Interviewer: A glutamine on a strand of the target, a heavy metal-associated domain-containing protein from Comamonadaceae, meets both chains of this antibody Fv.

The target is: MKSVILKVEGMSCNGCAERIRAGVVAQPGVQNANVSFDQGQARVLYDQQATDESRLVDAVEKLGFRVVSRTAL

The starting heavy (HC) and light (LC) chains are: VH: QVQLVQSGAEVKKPGSSVKVSCKASGGSFRNSIISWVRQAPGQGLEWMGGIYPGLDMANYAQKFQGRVTITADESTSTAYMELSSLRSEDTAVYYCARWVFTPGIKALLYWGRGTLVTVSS VL: DIQMTQSPSTLSASVGDRVTITCRASEGIINYLAWYQQKPGKAPKLLIYKATNLQSGVPSRFSGSRSGTEFTLTISSLQPDDFATYYCQQFLYQPYTFGGGTKVEIK

The predicted pose of the binder on its target:
Amino acid sequence: MKSVILKVEGMSCNGCAERIRAGVVAQPGVQNANVSFDQGQARVLYDQQATDESRLVDAVEKLGFRVVSRTAL
Amino acid sequence: QVQLVQSGAEVKKPGSSVKVSCKASGGSFRNSIISWVRQAPGQGLEWMGGIYPGLDMANYAQKFQGRVTITADESTSTAYMELSSLRSEDTAVYYCARWVFTPGIKALLYWGRGTLVTVSS
Amino acid sequence: DIQMTQSPSTLSASVGDRVTITCRASEGIINYLAWYQQKPGKAPKLLIYKATNLQSGVPSRFSGSRSGTEFTLTISSLQPDDFATYYCQQFLYQPYTFGGGTKVEIK
């Protein structure tokens, strides 16, 4: 299991945060996602054998948001 | 040496809440996932959600979203599951179980004995 | 949600029989499947993890296999201790769904 923080631009409301959370949790191997509208961040706990940071970034960006940085925890 | 000790059986009325505890001993509480699984009488197993205490990150099956809260207290190595707005169909045995990262076992290896929650008028 | 279709729901067998239990996933789950044994009044016990790996302390008469989205638990020669209910669980996609269970009864 690994954790990553994705810094996300383009969230305009709490509804955007829930869309991101739902889309990320739907990815294979994602244990949990916590998305903060106020901080513009998504915290993701995932199985590195099933997915990786790049695929998580792609999932967020396909929803119409921009990932501007990522920090491994 | 890993043990999960759950709180005792409870009888509740519809509309109330229940909070079940799961005290872990052995291993690292911070670096494990404590999951909650329930089983109605004569029925199968149902995954409810879990928590990673190291980052205080809980997640829930969507079926229970809004009614279940899973928390952890690192000072006592205890996880909690609270289920609100109880209905008769919530009558079940509630298990806590530990997801093991290392040595790469991707399954619920350690289980509590279960806590019977009976919801009746 | 991933549906885990487990069959049969009930199985009658004699000591010494070869027993086969099947779980089929509604979508690909790779090898993210576990098998559990549960006896009445007891918590489930892990038998097989990652579809094919025997958990420490589990008798070698238990084995797991995978063909695509179909997973099989086999007991090569049923023993008296093996009369129980068996469940599969997938853990690739949340919610981590279980199969409906297979009760193995004495014939």

Designer: That is Gln31. Numbering is sequential along each chain, and residues without HC or LC are the target's. Every structure and binding change here is computed, not measured. The parent is the best design so far.

Interviewer: LC Leu92, in CDR-L3, packs against Pro28 and shares a backbone hydrogen bond with Gly29. What happens to predicted affinity with Leu92His?

Designer: It falls sharply, and no reliable pose emerges. A polar ring may fit this loop poorly.

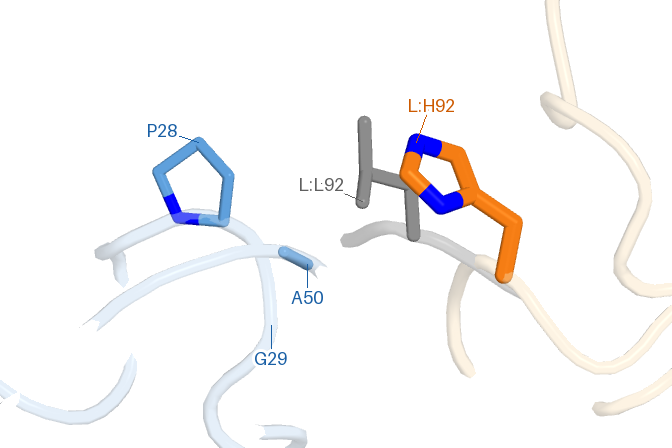
LC Leu92His near Pro28, Gly29 and Ala50, with the old side chain gray, the new orange and target residues blue. Each close-up shows one of several predicted models, with close polar atoms joined by dashes; the text goes by what most predictions agree on, which may be fewer bonds.

Interviewer: HC Phe101, in CDR-H3, rests on Met1. What does Phe101Leu do to the modelled strength of the complex?

Designer: Nothing notable. Leucine also reaches Met1, so the ring seems dispensable.

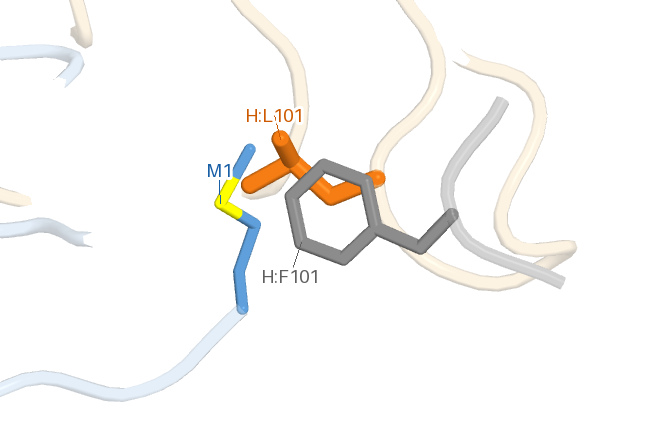
HC Phe101Leu beside Met1.

Interviewer: LC Gln94, in CDR-L3, hydrogen-bonds to the Gln31 backbone. True or false: Gln94Thr is predicted to outperform the parent.

Designer: True, and it is carried forward. Threonine loses that bond and only grazes Val25, Val30 and Gln31, so the contacts don't explain the gain.

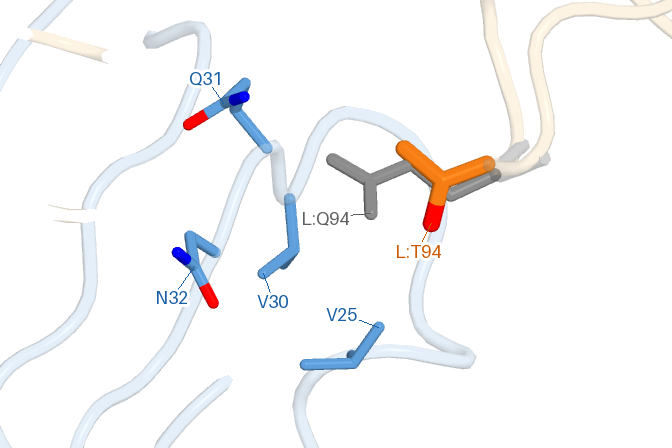
LC Gln94Thr with Val25, Val30, Gln31 and Asn32.

Interviewer: The backbone of HC Ala58, in CDR-H2, hydrogen-bonds to Asn32. Does Ala58Ser compromise predicted recognition?

Designer: No, it is essentially unaffected. Serine only brushes Asn32, and its hydroxyl apparently adds nothing.

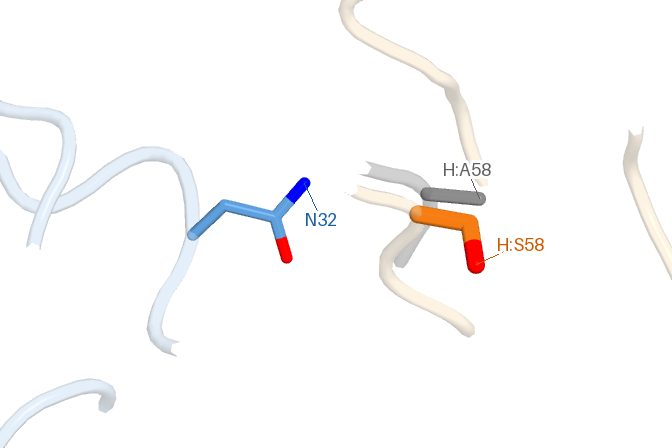
HC Ala58Ser beside Asn32.

Interviewer: LC Ile30, in CDR-L1, has no lasting target contact. Assess whether Ile30Arg damages modelled binding.

Designer: It doesn't; predicted binding improves, and this mutant becomes the parent. Arginine hydrogen-bonds to the Ala50 backbone, although LC Tyr32 stops packing against Asp47. A long donor probably reaches what isoleucine cannot.

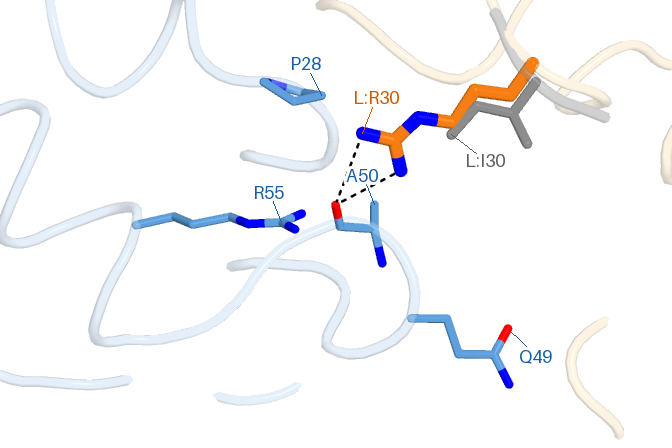
LC Ile30Arg with Pro28, Gln49, Ala50 and Arg55.

Interviewer: HC Tyr52, in CDR-H2, lies against Leu45. Estimate whether Tyr52Phe improves, impairs or maintains binding.

Designer: It likely maintains it. Phenylalanine keeps the contact, suggesting that this hydrophobic spot has no need of the hydroxyl.

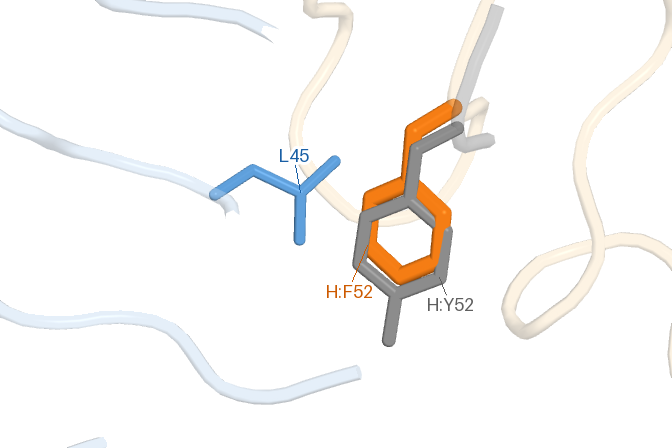
HC Tyr52Phe beside Leu45.

Interviewer: Back to LC Leu92, against Pro28 and Gly29. What happens to computed affinity with Leu92Trp?

Designer: It drops steeply, with no dependable pose. The indole may be too bulky where the backbones meet.

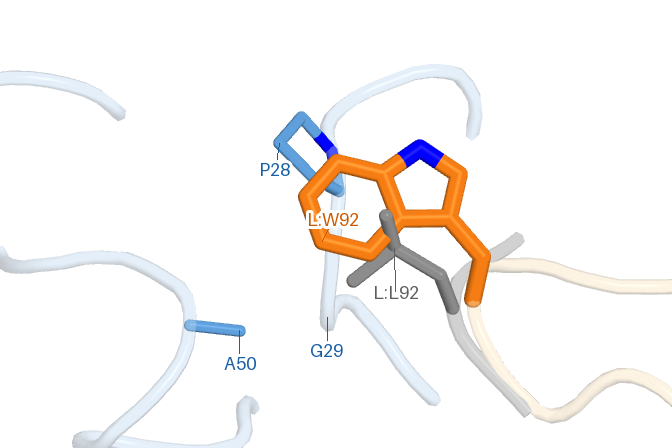
LC Leu92Trp laid onto the parent's pose, with Pro28, Gly29 and Ala50.

Interviewer: And what does Leu92Tyr, at that same contact, do to the modelled complex?

Designer: It weakens it greatly, and the pose is again uncertain. Every ring tried here fares badly, which suggests that leucine's shape lets the backbone approach Gly29.

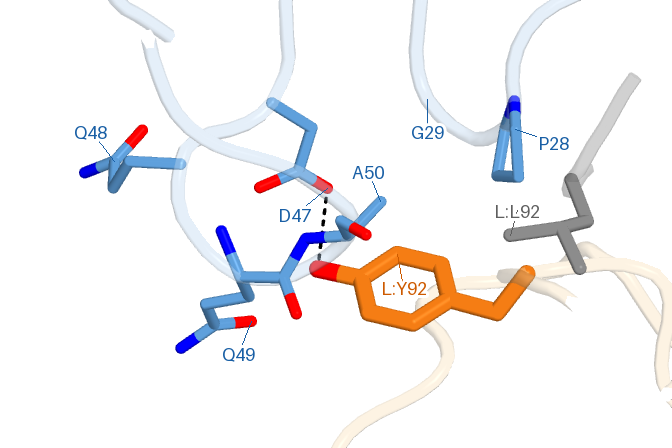
LC Leu92Tyr with Pro28, Gly29, Asp47, Gln48, Gln49 and Ala50.

Interviewer: HC Trp99, in CDR-H3, packs against Met1 and Gln31. True or false: Trp99Leu is expected to outperform the parent.

Designer: True, by a wide predicted margin, so it is kept. Leucine merely skims Gln31, and hydrogen bonds vanish from HC Lys106 to Gln49 and from LC Tyr32 to Asp47. Those losses can't explain the gain; perhaps removing bulk lets the target settle better.

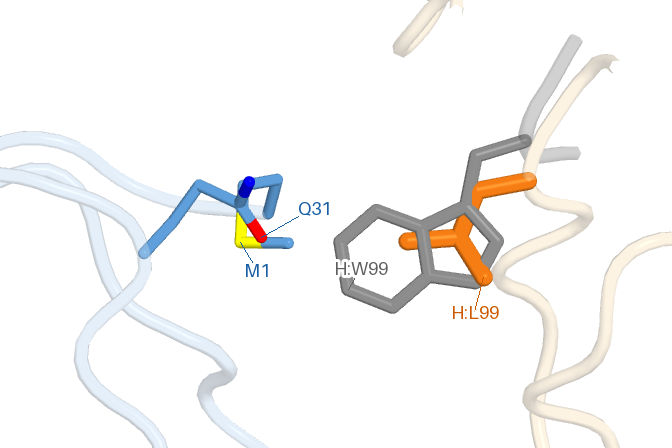
HC Trp99Leu with Met1 and Gln31.

Interviewer: HC Asn59, in CDR-H2, hydrogen-bonds to the Gln31 backbone and touches Asn32. Does Asn59Leu compromise predicted recognition?

Designer: Yes. Leucine still meets Asn32 but cannot make the hydrogen bond, probably leaving the strand's backbone short of a partner.

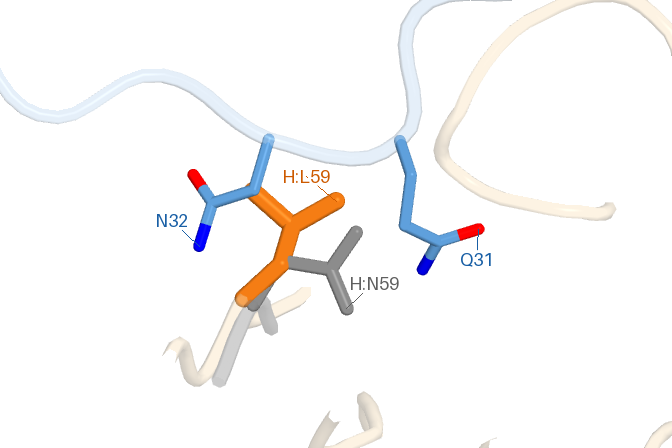
HC Asn59Leu with Gln31 and Asn32.

Interviewer: LC Thr94 now packs against Gln31. Assess whether Thr94Asp damages computed binding.

Designer: It does, severely, and no convincing pose remains. Neutral glutamine and threonine both fit, so the trouble may be a charge beside Val25 and Val30.

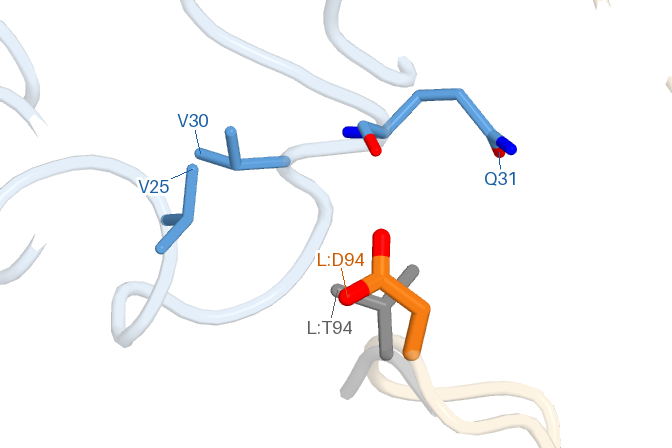
LC Thr94Asp laid onto the parent's pose, with Val25, Val30 and Gln31.

Interviewer: HC Pro103, in CDR-H3, just grazes Gln49. Estimate whether Pro103Arg improves, impairs or maintains binding.

Designer: It likely maintains it. Arginine finds no steady partner, so this position seems peripheral.

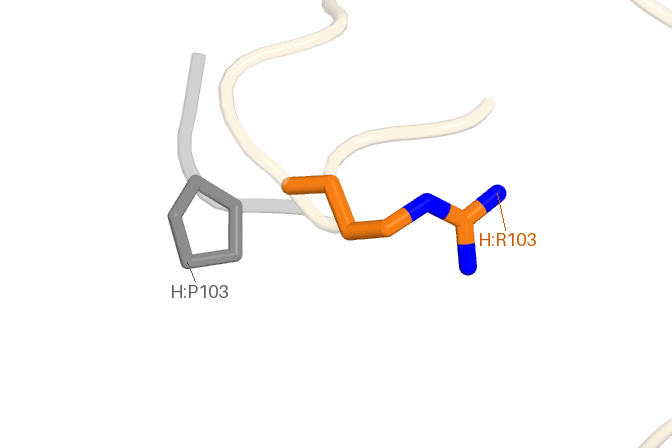
HC Pro103Arg, with the parent laid onto the new pose and no target residue near enough to draw.

Interviewer: HC Phe101 now touches Met1 and Asp47. What happens to predicted affinity with Phe101Trp?

Designer: It falls a long way. Yet tryptophan keeps both contacts and hydrogen-bonds to Asp47, while the bonds from HC Lys106 to Gln49 and LC Tyr32 to Asp47 return. The contacts don't account for the loss, though crowding might.

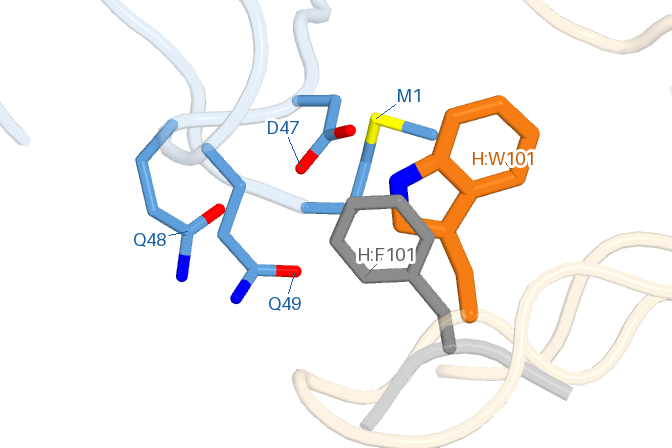
HC Phe101Trp with Met1, Asp47, Gln48 and Gln49.

Interviewer: LC Tyr93, in CDR-L3, covers Ala26, Gln27 and Pro28. What does Tyr93Thr do to the complex's modelled strength?

Designer: It weakens it greatly. Threonine reaches only Ala26, and LC Thr94 trades its Gln31 packing for a hydrogen bond to the Val25 backbone. HC Met57 gains a backbone bond to Asn32, and LC Tyr32 bonds to Asp47, but these apparently cannot replace a broad ring over the loop.

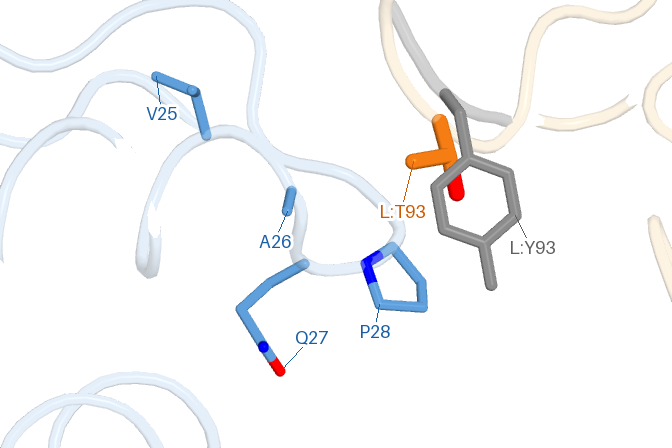
LC Tyr93Thr with Val25, Ala26, Gln27 and Pro28.

Interviewer: LC Tyr96, in CDR-L3, packs against Gln31 and hydrogen-bonds to it. True or false: Tyr96Trp is predicted to outperform the parent.

Designer: False, it is expected to fall far short. Tryptophan keeps the packing but loses the bond, while LC Tyr32 regains its own to Asp47. The larger ring probably fits poorly and cannot stand in for the hydroxyl.

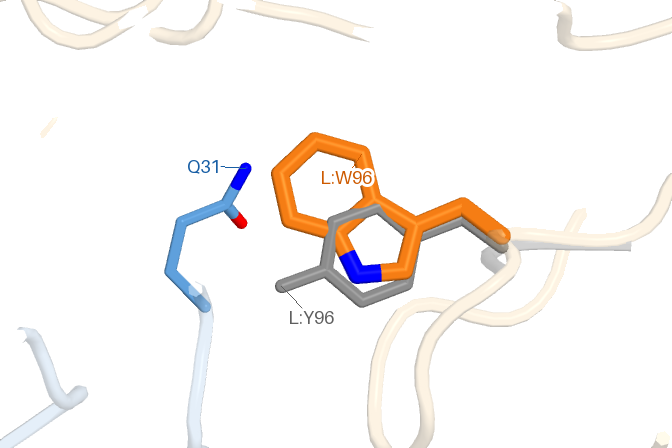
LC Tyr96Trp beside Gln31.

Interviewer: Again take HC Phe101, against Met1 and Asp47. Does Phe101Val compromise predicted recognition?

Designer: No, it improves, and the substitution is retained. Valine touches Met1 alone. With leucine neutral on an earlier parent and tryptophan costly, I infer that a compact hydrophobic group suits this spot.

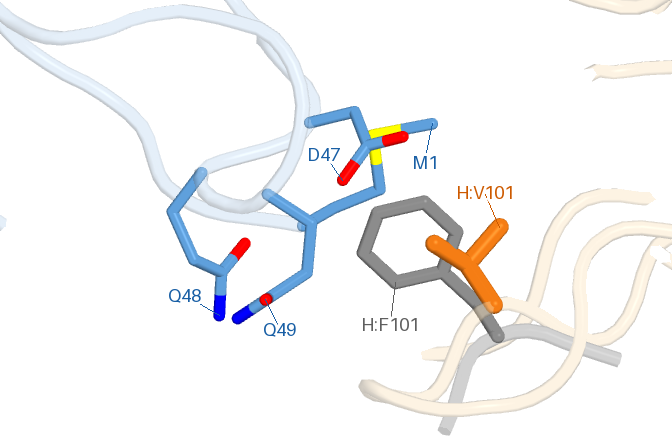
HC Phe101Val with Met1, Asp47, Gln48 and Gln49.

Interviewer: LC Tyr96 still packs and hydrogen-bonds at Gln31. Assess whether Tyr96Asp damages modelled binding.

Designer: It does; predicted binding suffers. Aspartate hardly reaches Gln31, though LC Thr94 gains a hydrogen bond to the Val30 backbone. Both replacements lose tyrosine's bond to Gln31, which suggests that it matters.

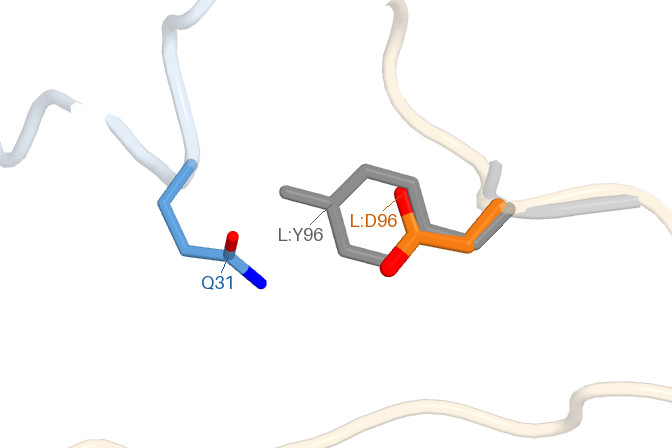
LC Tyr96Asp beside Gln31.

Interviewer: Which design comes out best overall?

Designer: The one combining LC Gln94Thr, LC Ile30Arg, HC Trp99Leu and HC Phe101Val. It is predicted to bind far better than the start, with a confidently modelled interface.

Its sequence is: VH: QVQLVQSGAEVKKPGSSVKVSCKASGGSFRNSIISWVRQAPGQGLEWMGGIYPGLDMANYAQKFQGRVTITADESTSTAYMELSSLRSEDTAVYYCARLVVTPGIKALLYWGRGTLVTVSS VL: DIQMTQSPSTLSASVGDRVTITCRASEGIRNYLAWYQQKPGKAPKLLIYKATNLQSGVPSRFSGSRSGTEFTLTISSLQPDDFATYYCQQFLYTPYTFGGGTKVEIK

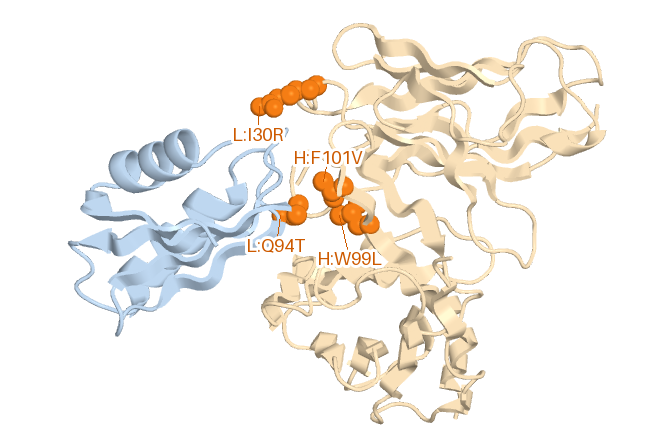
The whole final complex, target pale blue and binder pale orange, with side chains changed from the start as orange spheres.

Interviewer: What does this target want from a binder?

Designer: Around Gln31, the predictions favor LC Tyr96 bonding to the residue, HC Asn59 bonding to its backbone, and a small neutral threonine at LC 94. Over the Gln27 to Gly29 loop, they favor leucine at LC 92 and a broad tyrosine at LC 93.

Near Met1 and Gln31, modest aliphatic side chains do best at HC 99 and 101. Leu45 accepts either tyrosine or phenylalanine at HC 52, and the Ala50 backbone suits a long donor, arginine, at LC 30. HC Lys106 forms a salt bridge with Asp47 and HC Met57 packs across the strands, though neither is tested by substitution.

The predictions argue against rings at LC 92, aspartate at LC 94 or 96, tryptophan at HC 99, HC 101 or LC 96, and giving up HC Asn59 or LC Tyr93. Here, fit seems to count for more than extra hydrogen bonds.